# Fitting an antibody to a DUF4911 domain-containing protein

This site on a DUF4911 domain-containing protein poses a mixed chemical problem. Lysines, arginines and glutamates lie among aromatic and aliphatic side chains, so a binder must cover greasy surface while compensating any charges it takes out of water. All structures and binding outcomes here were computed by a prediction model, not measured.

Target sequence: MQRPPVKYIVQIGDRYLSELIYYWLYYDKPCSLLYQSPQTEGVTAVKLVVDSDRAAEFLFRVKEKTGCKLYKVE

Starting antibody Fv: VH: QVQLQESGPGLVKPSQTLSLTCSFSGFSLSNDGIIVGWIRQPSGKGLEWLAYILNKNFIAYNPSLKSRLTISKDTSKNQVSLKITSVTAADTAVYFCARDVRNALDYWGQGTLVTVSS VL: DIQMTQSTSSLSASVGDRVTITCRASQRVYGSLAWYQQKPGKAVKLLIYYASRLQSGVPSRFSGSGSGTDYTLTISSLQQEDFATYFCQQSFVLPETFGQGTKLEIK

This is the structural model for those sequences.
Amino acid sequence: MQRPPVKYIVQIGDRYLSELIYYWLYYDKPCSLLYQSPQTEGVTAVKLVVDSDRAAEFLFRVKEKTGCKLYKVE
Amino acid sequence: QVQLQESGPGLVKPSQTLSLTCSFSGFSLSNDGIIVGWIRQPSGKGLEWLAYILNKNFIAYNPSLKSRLTISKDTSKNQVSLKITSVTAADTAVYFCARDVRNALDYWGQGTLVTVSS
Amino acid sequence: DIQMTQSTSSLSASVGDRVTITCRASQRVYGSLAWYQQKPGKAVKLLIYYASRLQSGVPSRFSGSGSGTDYTLTISSLQQEDFATYFCQQSFVLPETFGQGTKLEIK
């Protein structure tokens, strides 16, 4: 189901990148992922757009499993 | 036995900088994935999130105070610090630090009262 | 920003009562919601995380439920030590925000 687009930056530990990709595939690639990390201290930033319920569920699952933080992009 | 303890000045004059320190026992700030946050509560009012820190490259501030806040982490001392510049009476509150694990604040300090008054 | 509203600021109840406290988000938070207990002079205590999961060491009389924008904390049989202020917090997106609190009073 479609919804107005919201852009997020996901702050996620590097050791959880495989879980991010796993759930991205599990939810059938629900959004584009744009990598934009400074490669320091084992943390990655990923930009994405949530414009569907499937993308929102993907994002919540990742938060649940990894404890990542979301920052809304204006 | 996880414990957090806030330390602050008690009384601060308007326009000065408020400095707070959070000290920890029962866990190490060098552990991966541990976020520390600062929350405040004005007397008789609700809670306001101020900042969190994972490491020096991953810090977030409440946009309403962003220009006045600085958070830092000292893993060798097992401490996190918060500074608030240019304080006014509106910054009078009890200040808490808390540990954020899996998007919940699972342990809090007891809080330290900071009063901004002439 | 997501605003969290607890429509009841104060609630009176007796020991043994079933108590329900509600929390409404201005946008969906997808179960990324926690409940906290605050007593004067004590550290704030986490009760419920991810809307419905009981924190270790919290009595089973506490439970959480809800989805979308509407969430509830339930105390199935109120005890003397449960008189406190309860607040919800969304952790879906920054800034993380708290409800205004519901003070649970004796009688």

The prefixes H: and L: mark the binder's heavy and light chains, and unprefixed residues belong to the target. Numbering runs sequentially along each chain. Each variant was built on, and compared with, the best design so far.

## 1. H:D32A/H:N103A

Upon H:D32A/H:N103A, the modelled complex formed far less readily. H:D32 in CDR-H1 had made a salt bridge with R15, while H:N103 in CDR-H3 had hydrogen-bonded to K63, K69 and the C68 backbone. Alanine side chains can do neither job, which probably explains why no reliable binding arrangement emerged.

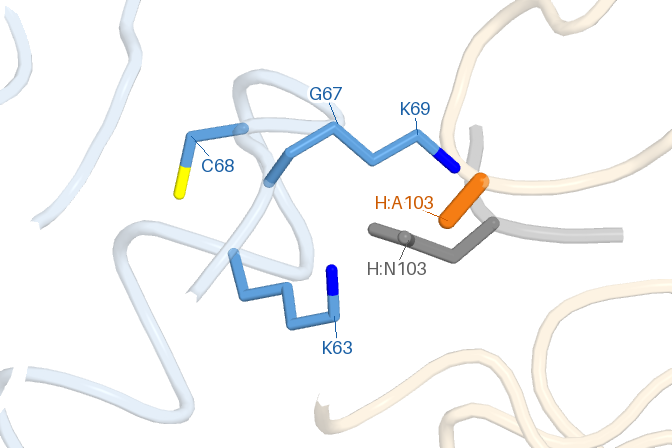
H:N103A beside K63, C68 and K69, with the old side chain gray, the new one orange and target residues blue. Each close-up shows one of several predicted models, with close polar atoms joined by dashes; a bond that most other predictions lack is treated as absent in the text.

## 2. H:Y52N/H:F58V

The model said H:Y52N/H:F58V weakened the interface. In CDR-H2, H:Y52 had rested against K69, and H:F58 against Q11, V43 and A45. The variant could not be placed with confidence, perhaps because the smaller side chains covered too little surface.

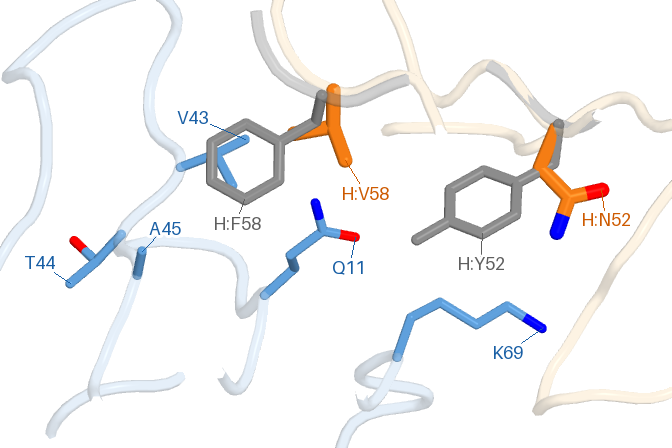
H:Y52N/H:F58V overlaid on the earlier pose, near Q11, V43, A45 and K69.

## 3. H:F58V/L:V93Y

For H:F58V/L:V93Y, predicted binding deteriorated sharply. The variant removed the ring at H:58 and enlarged L:V93, which had nestled against Y8 and L70 from CDR-L3. A gap or crowding could be responsible, but there was no dependable structure to check.

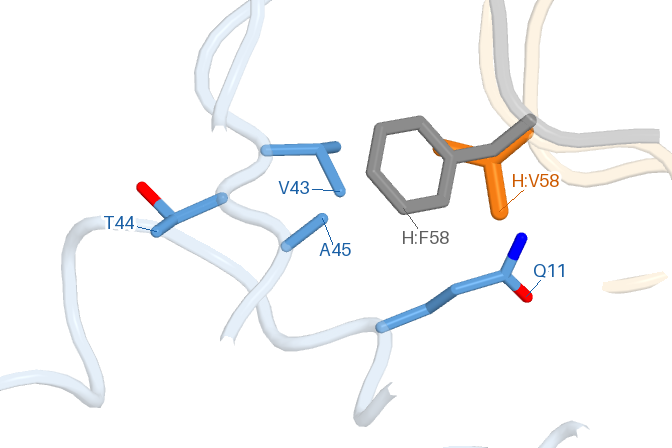
H:F58V overlaid on the earlier pose, near Q11, V43 and A45.

## 4. L:Y30D

According to the prediction, L:Y30D made the binder better at holding the target. This CDR-L1 tyrosine had hydrogen-bonded to R3 and leaned on A56 and F60. Aspartate traded those contacts for a salt bridge with R3, suggesting that pairing the charge was worth more than covering the helix. L:R28 also settled against R3 and L:F92 against Y8, though L:R53 neared the like-charged R61. The substitution was kept.

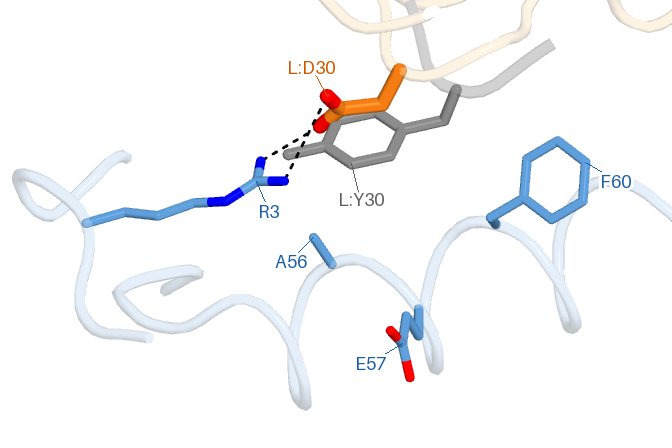
L:Y30D with R3, A56 and F60.

## 5. H:F58Y/L:Y50W

With H:F58Y/L:Y50W swapped in, the antibody ended up a much weaker predicted binder. H:F58 had contacted Q11, V43 and K69, while L:Y50 in CDR-L2 had lain against F60 and E64 and hydrogen-bonded to the K63 backbone. Both stayed aromatic, yet the placement became uncertain, hinting that at least one site disliked extra bulk.

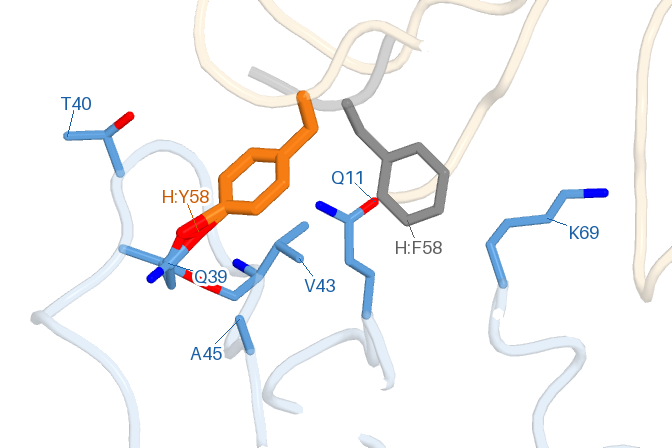
H:F58Y with Q11, V43 and K69.

## 6. L:D30E/L:F92N

Upon L:D30E/L:F92N, the computed complex formed less readily. Glutamate preserved the R3 salt bridge. L:F92, however, had tucked among Y8, L59, K63 and L70, and asparagine offered only a hydrogen bond to K63. L:S32 gained a bond to that lysine as L:S91 lost one. Lost hydrophobic packing seems the likeliest cost.

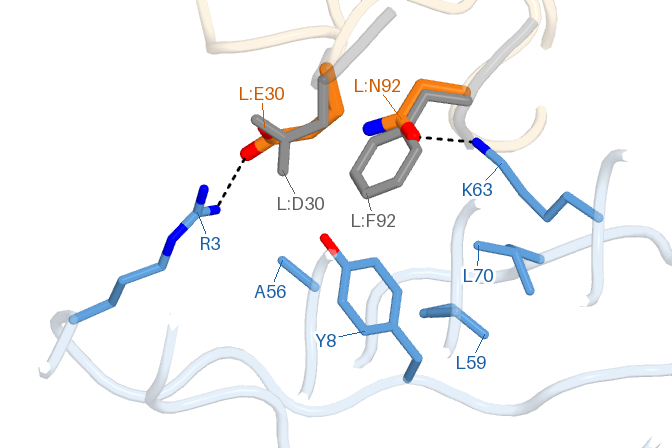
L:D30E/L:F92N with R3, Y8, L59, K63 and L70.

## 7. L:S91G/L:L94Y

The model said L:S91G/L:L94Y greatly weakened the interface. Both original residues had made backbone hydrogen bonds, L:S91 to K63 and L:L94 to the L70 backbone, and the leucine had also met Y71. No trustworthy complex emerged. Flexible glycine or bulky tyrosine may have disturbed the alignment of CDR-L3.

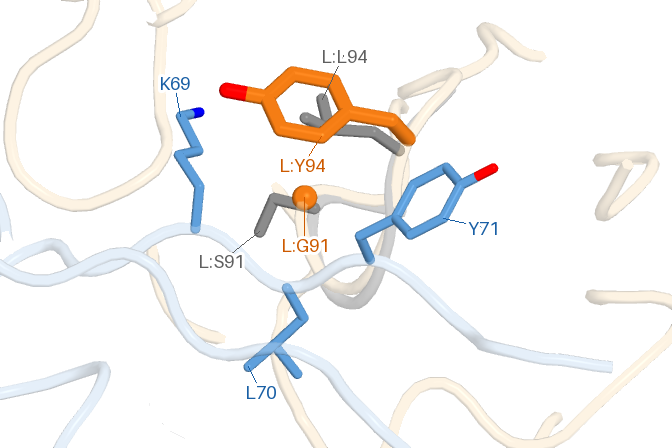
L:S91G/L:L94Y with K69, L70 and Y71.

## 8. L:S91I/L:F92T

For L:S91I/L:F92T, binding was predicted to deteriorate severely. Two beta-branched residues now occupied the stretch whose backbone had bonded to K63, and the ring beside Y8, L59 and L70 was gone. Either change could explain why the binder found no convincing position.

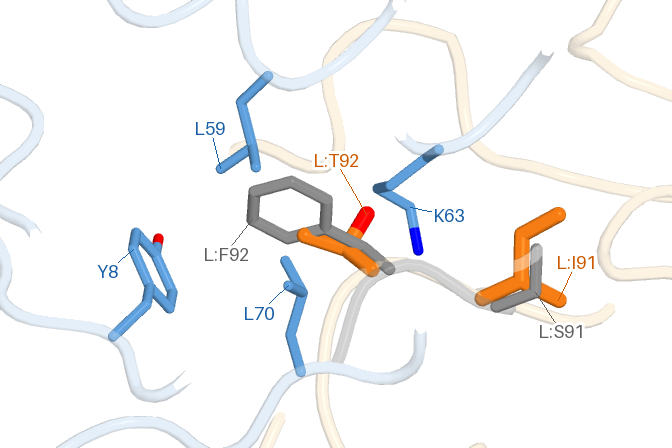
L:S91I/L:F92T overlaid on the earlier pose, near Y8, L59, K63 and L70.

## 9. H:R102E/L:Y50F

According to the prediction, H:R102E/L:Y50F made the binder far worse at holding the target. H:R102 had only grazed E64, K65 and G67, but an acid there might repel E64. Meanwhile, L:Y50F removed the hydroxyl available to the K63 backbone. The resulting structure was too uncertain to distinguish these explanations.

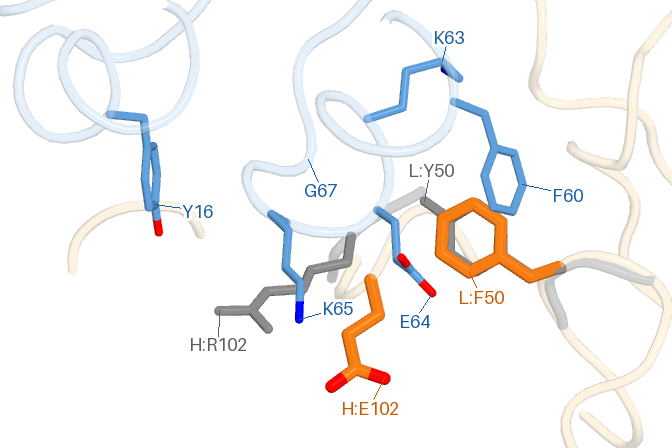
H:R102E/L:Y50F overlaid on the earlier pose, near F60, K63, E64 and K65.

## 10. H:N55S/L:D30Y

Swapping in H:N55S/L:D30Y gave a weaker predicted binder. H:55 stayed marginal, brushing E41 instead of V43. The restored tyrosine recovered its old contacts with R3, A56 and F60 but gave up the salt bridge, consistent with the preference seen in variant 4.

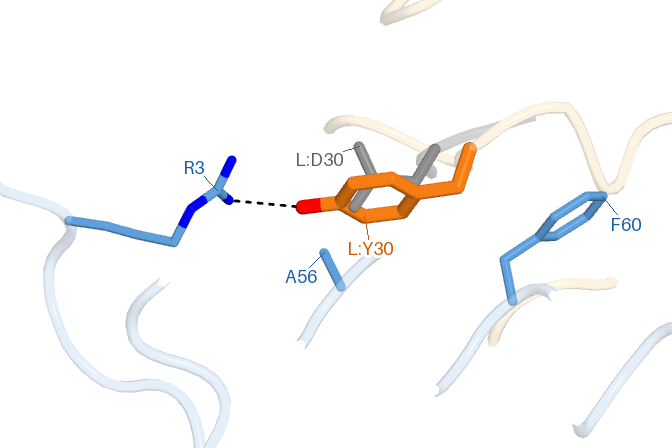
L:D30Y with R3, A56 and F60.

## 11. L:D30Y/L:F92L

Upon L:D30Y/L:F92L, the modelled complex formed far less readily. The R3 salt bridge again became a hydrogen bond. Leucine at L:92 held on to K63 and met F60, but no longer packed against Y8, L59 or L70. That loss may explain the steeper fall than in variant 10.

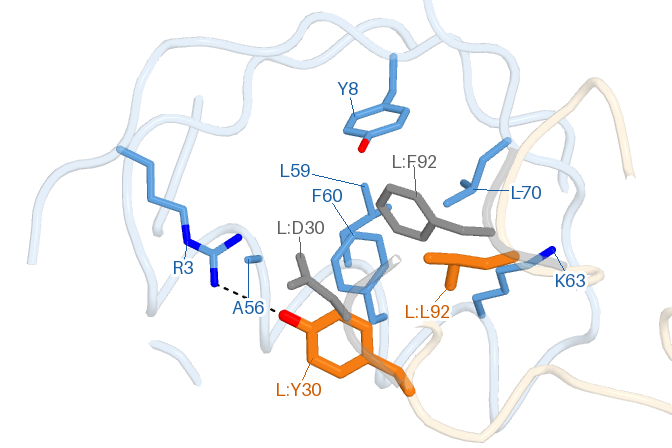
L:D30Y/L:F92L with R3, Y8, L59, F60, K63 and L70.

## 12. L:D30F

The model said L:D30F weakened the interface. Phenylalanine covered A56 and F60 but could not pair with R3. Among other shifts, H:N55 replaced H:N57 against E41, and L:Q27 lost a hydrogen bond to K72. Once more, charge appeared to serve L:30 better than a ring.

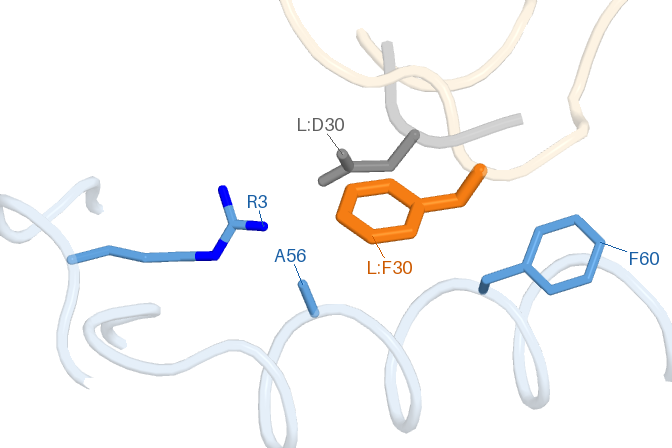
L:D30F with R3, A56 and F60.

## 13. H:R102K/H:A104P

For H:R102K/H:A104P, predicted binding improved. Where arginine had skimmed the surface, lysine lay against Y16, K65 and T66 and hydrogen-bonded to the K65 backbone, although H:N103 lost its bonds to C68 and K69. Neither residue at H:104 made lasting target contact, but proline may have stiffened CDR-H3. Both substitutions were carried forward.

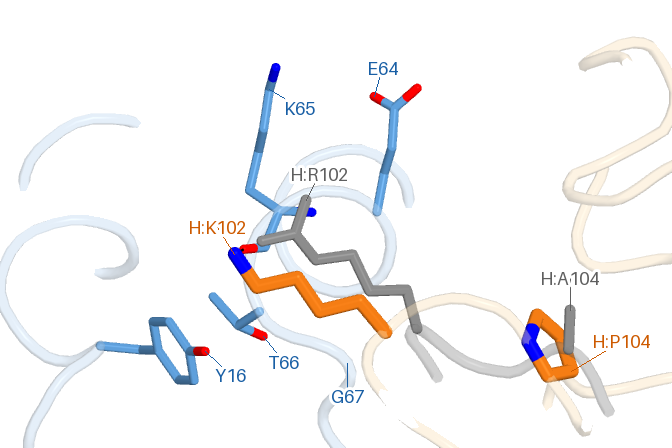
H:R102K/H:A104P with Y16, K65, T66 and G67.

## 14. H:K56D/H:N57G

According to the prediction, H:K56D/H:N57G made the binder better at holding the target. H:K56 had scarcely reached E41, whereas aspartate formed a salt bridge with R15. Glycine gave up the asparagine's contact with E41, possibly helping the loop turn, and H:N103 regained its K69 bond. The new charge pair is a plausible cause, though it was not tested alone. Both substitutions stayed.

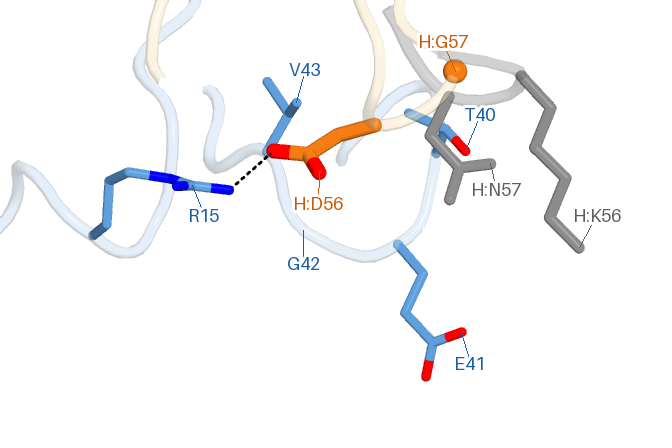
H:K56D/H:N57G near R15, T40 and E41, with the old binder overlaid on the new pose.

## 15. H:F58V/H:I59S

With H:F58V/H:I59S swapped in, the antibody was expected to bind much more weakly. H:F58 had pressed against Q11 and K69, while valine hardly reached Q11. H:59 was peripheral before and after, so the missing ring is the stronger suspect.

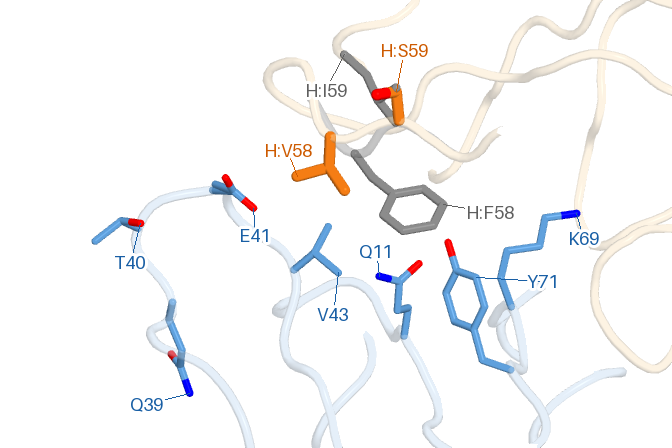
H:F58V/H:I59S with Q11, Q39, K69 and Y71.

## 16. H:D56K/L:F92A

Upon H:D56K/L:F92A, the computed complex formed less readily. Restoring lysine broke the R15 salt bridge, and alanine at L:92 kept only glancing contact with K63 and L70. Both losses plausibly contributed.

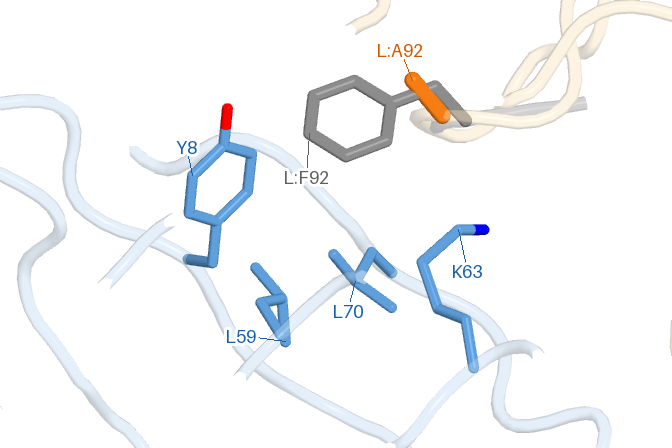
L:F92A with Y8, L59, K63 and L70.

## 17. H:Y52F/L:S91M

The model said H:Y52F/L:S91M strengthened the interface. Phenylalanine still rested against K69, suggesting that the hydroxyl was dispensable, and methionine preserved the backbone bond to K63. L:Y50 regained its bond to the K63 backbone, while L:L94 lost contact with K69. These small shifts do not clearly explain the gain. Both substitutions were kept.

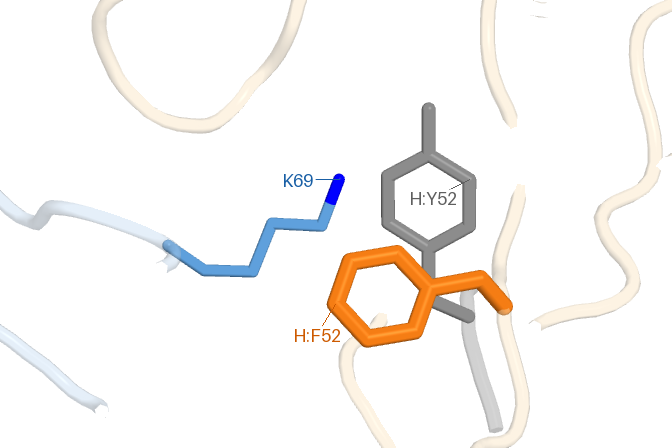
H:Y52F with K69.

## The final design

Variant 17 was the best overall, with a confidently modelled interface and far better predicted binding than the start. It carried H:Y52F/H:K56D/H:N57G/H:R102K/H:A104P and L:Y30D/L:S91M.

Final sequence: VH: QVQLQESGPGLVKPSQTLSLTCSFSGFSLSNDGIIVGWIRQPSGKGLEWLAFILNDGFIAYNPSLKSRLTISKDTSKNQVSLKITSVTAADTAVYFCARDVKNPLDYWGQGTLVTVSS VL: DIQMTQSTSSLSASVGDRVTITCRASQRVDGSLAWYQQKPGKAVKLLIYYASRLQSGVPSRFSGSGSGTDYTLTISSLQQEDFATYFCQQMFVLPETFGQGTKLEIK

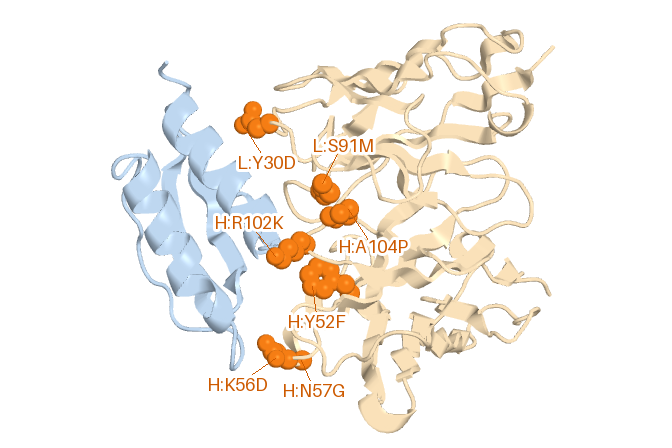
The final complex, with the target pale blue, the binder pale orange and side chains that differ from the start as orange spheres.

## What this target wants

The predictions favored acids facing the target's positive charges: L:D30 at R3, H:D56 at R15, and the untested H:D100 and L:E96 at K69. Placement mattered, since H:102, near E64 and the K65 backbone, did best as lysine, alongside proline at H:104.

They also favored phenylalanine at H:58 against Q11 and at L:92 among Y8, L59, K63 and L70. Every variant replacing either fared worse, although each carried a second substitution. The best design also kept a ring at H:52 against K69, tyrosine at L:50 against F60 and E64, and polar H:N103 bonded to K69. In CDR-L3, aliphatic L:V93 and L:L94 supplied packing, while the loop's backbone bonded to K63 and L70.

The predictions argued against a ring at L:30 and against shrinking the phenylalanines at H:58 or L:92. More tentatively, because these changes came in pairs, they disfavored an acid at H:102, alanines at H:32 and H:103, and bulkier side chains at H:58, L:50, L:93 or L:94.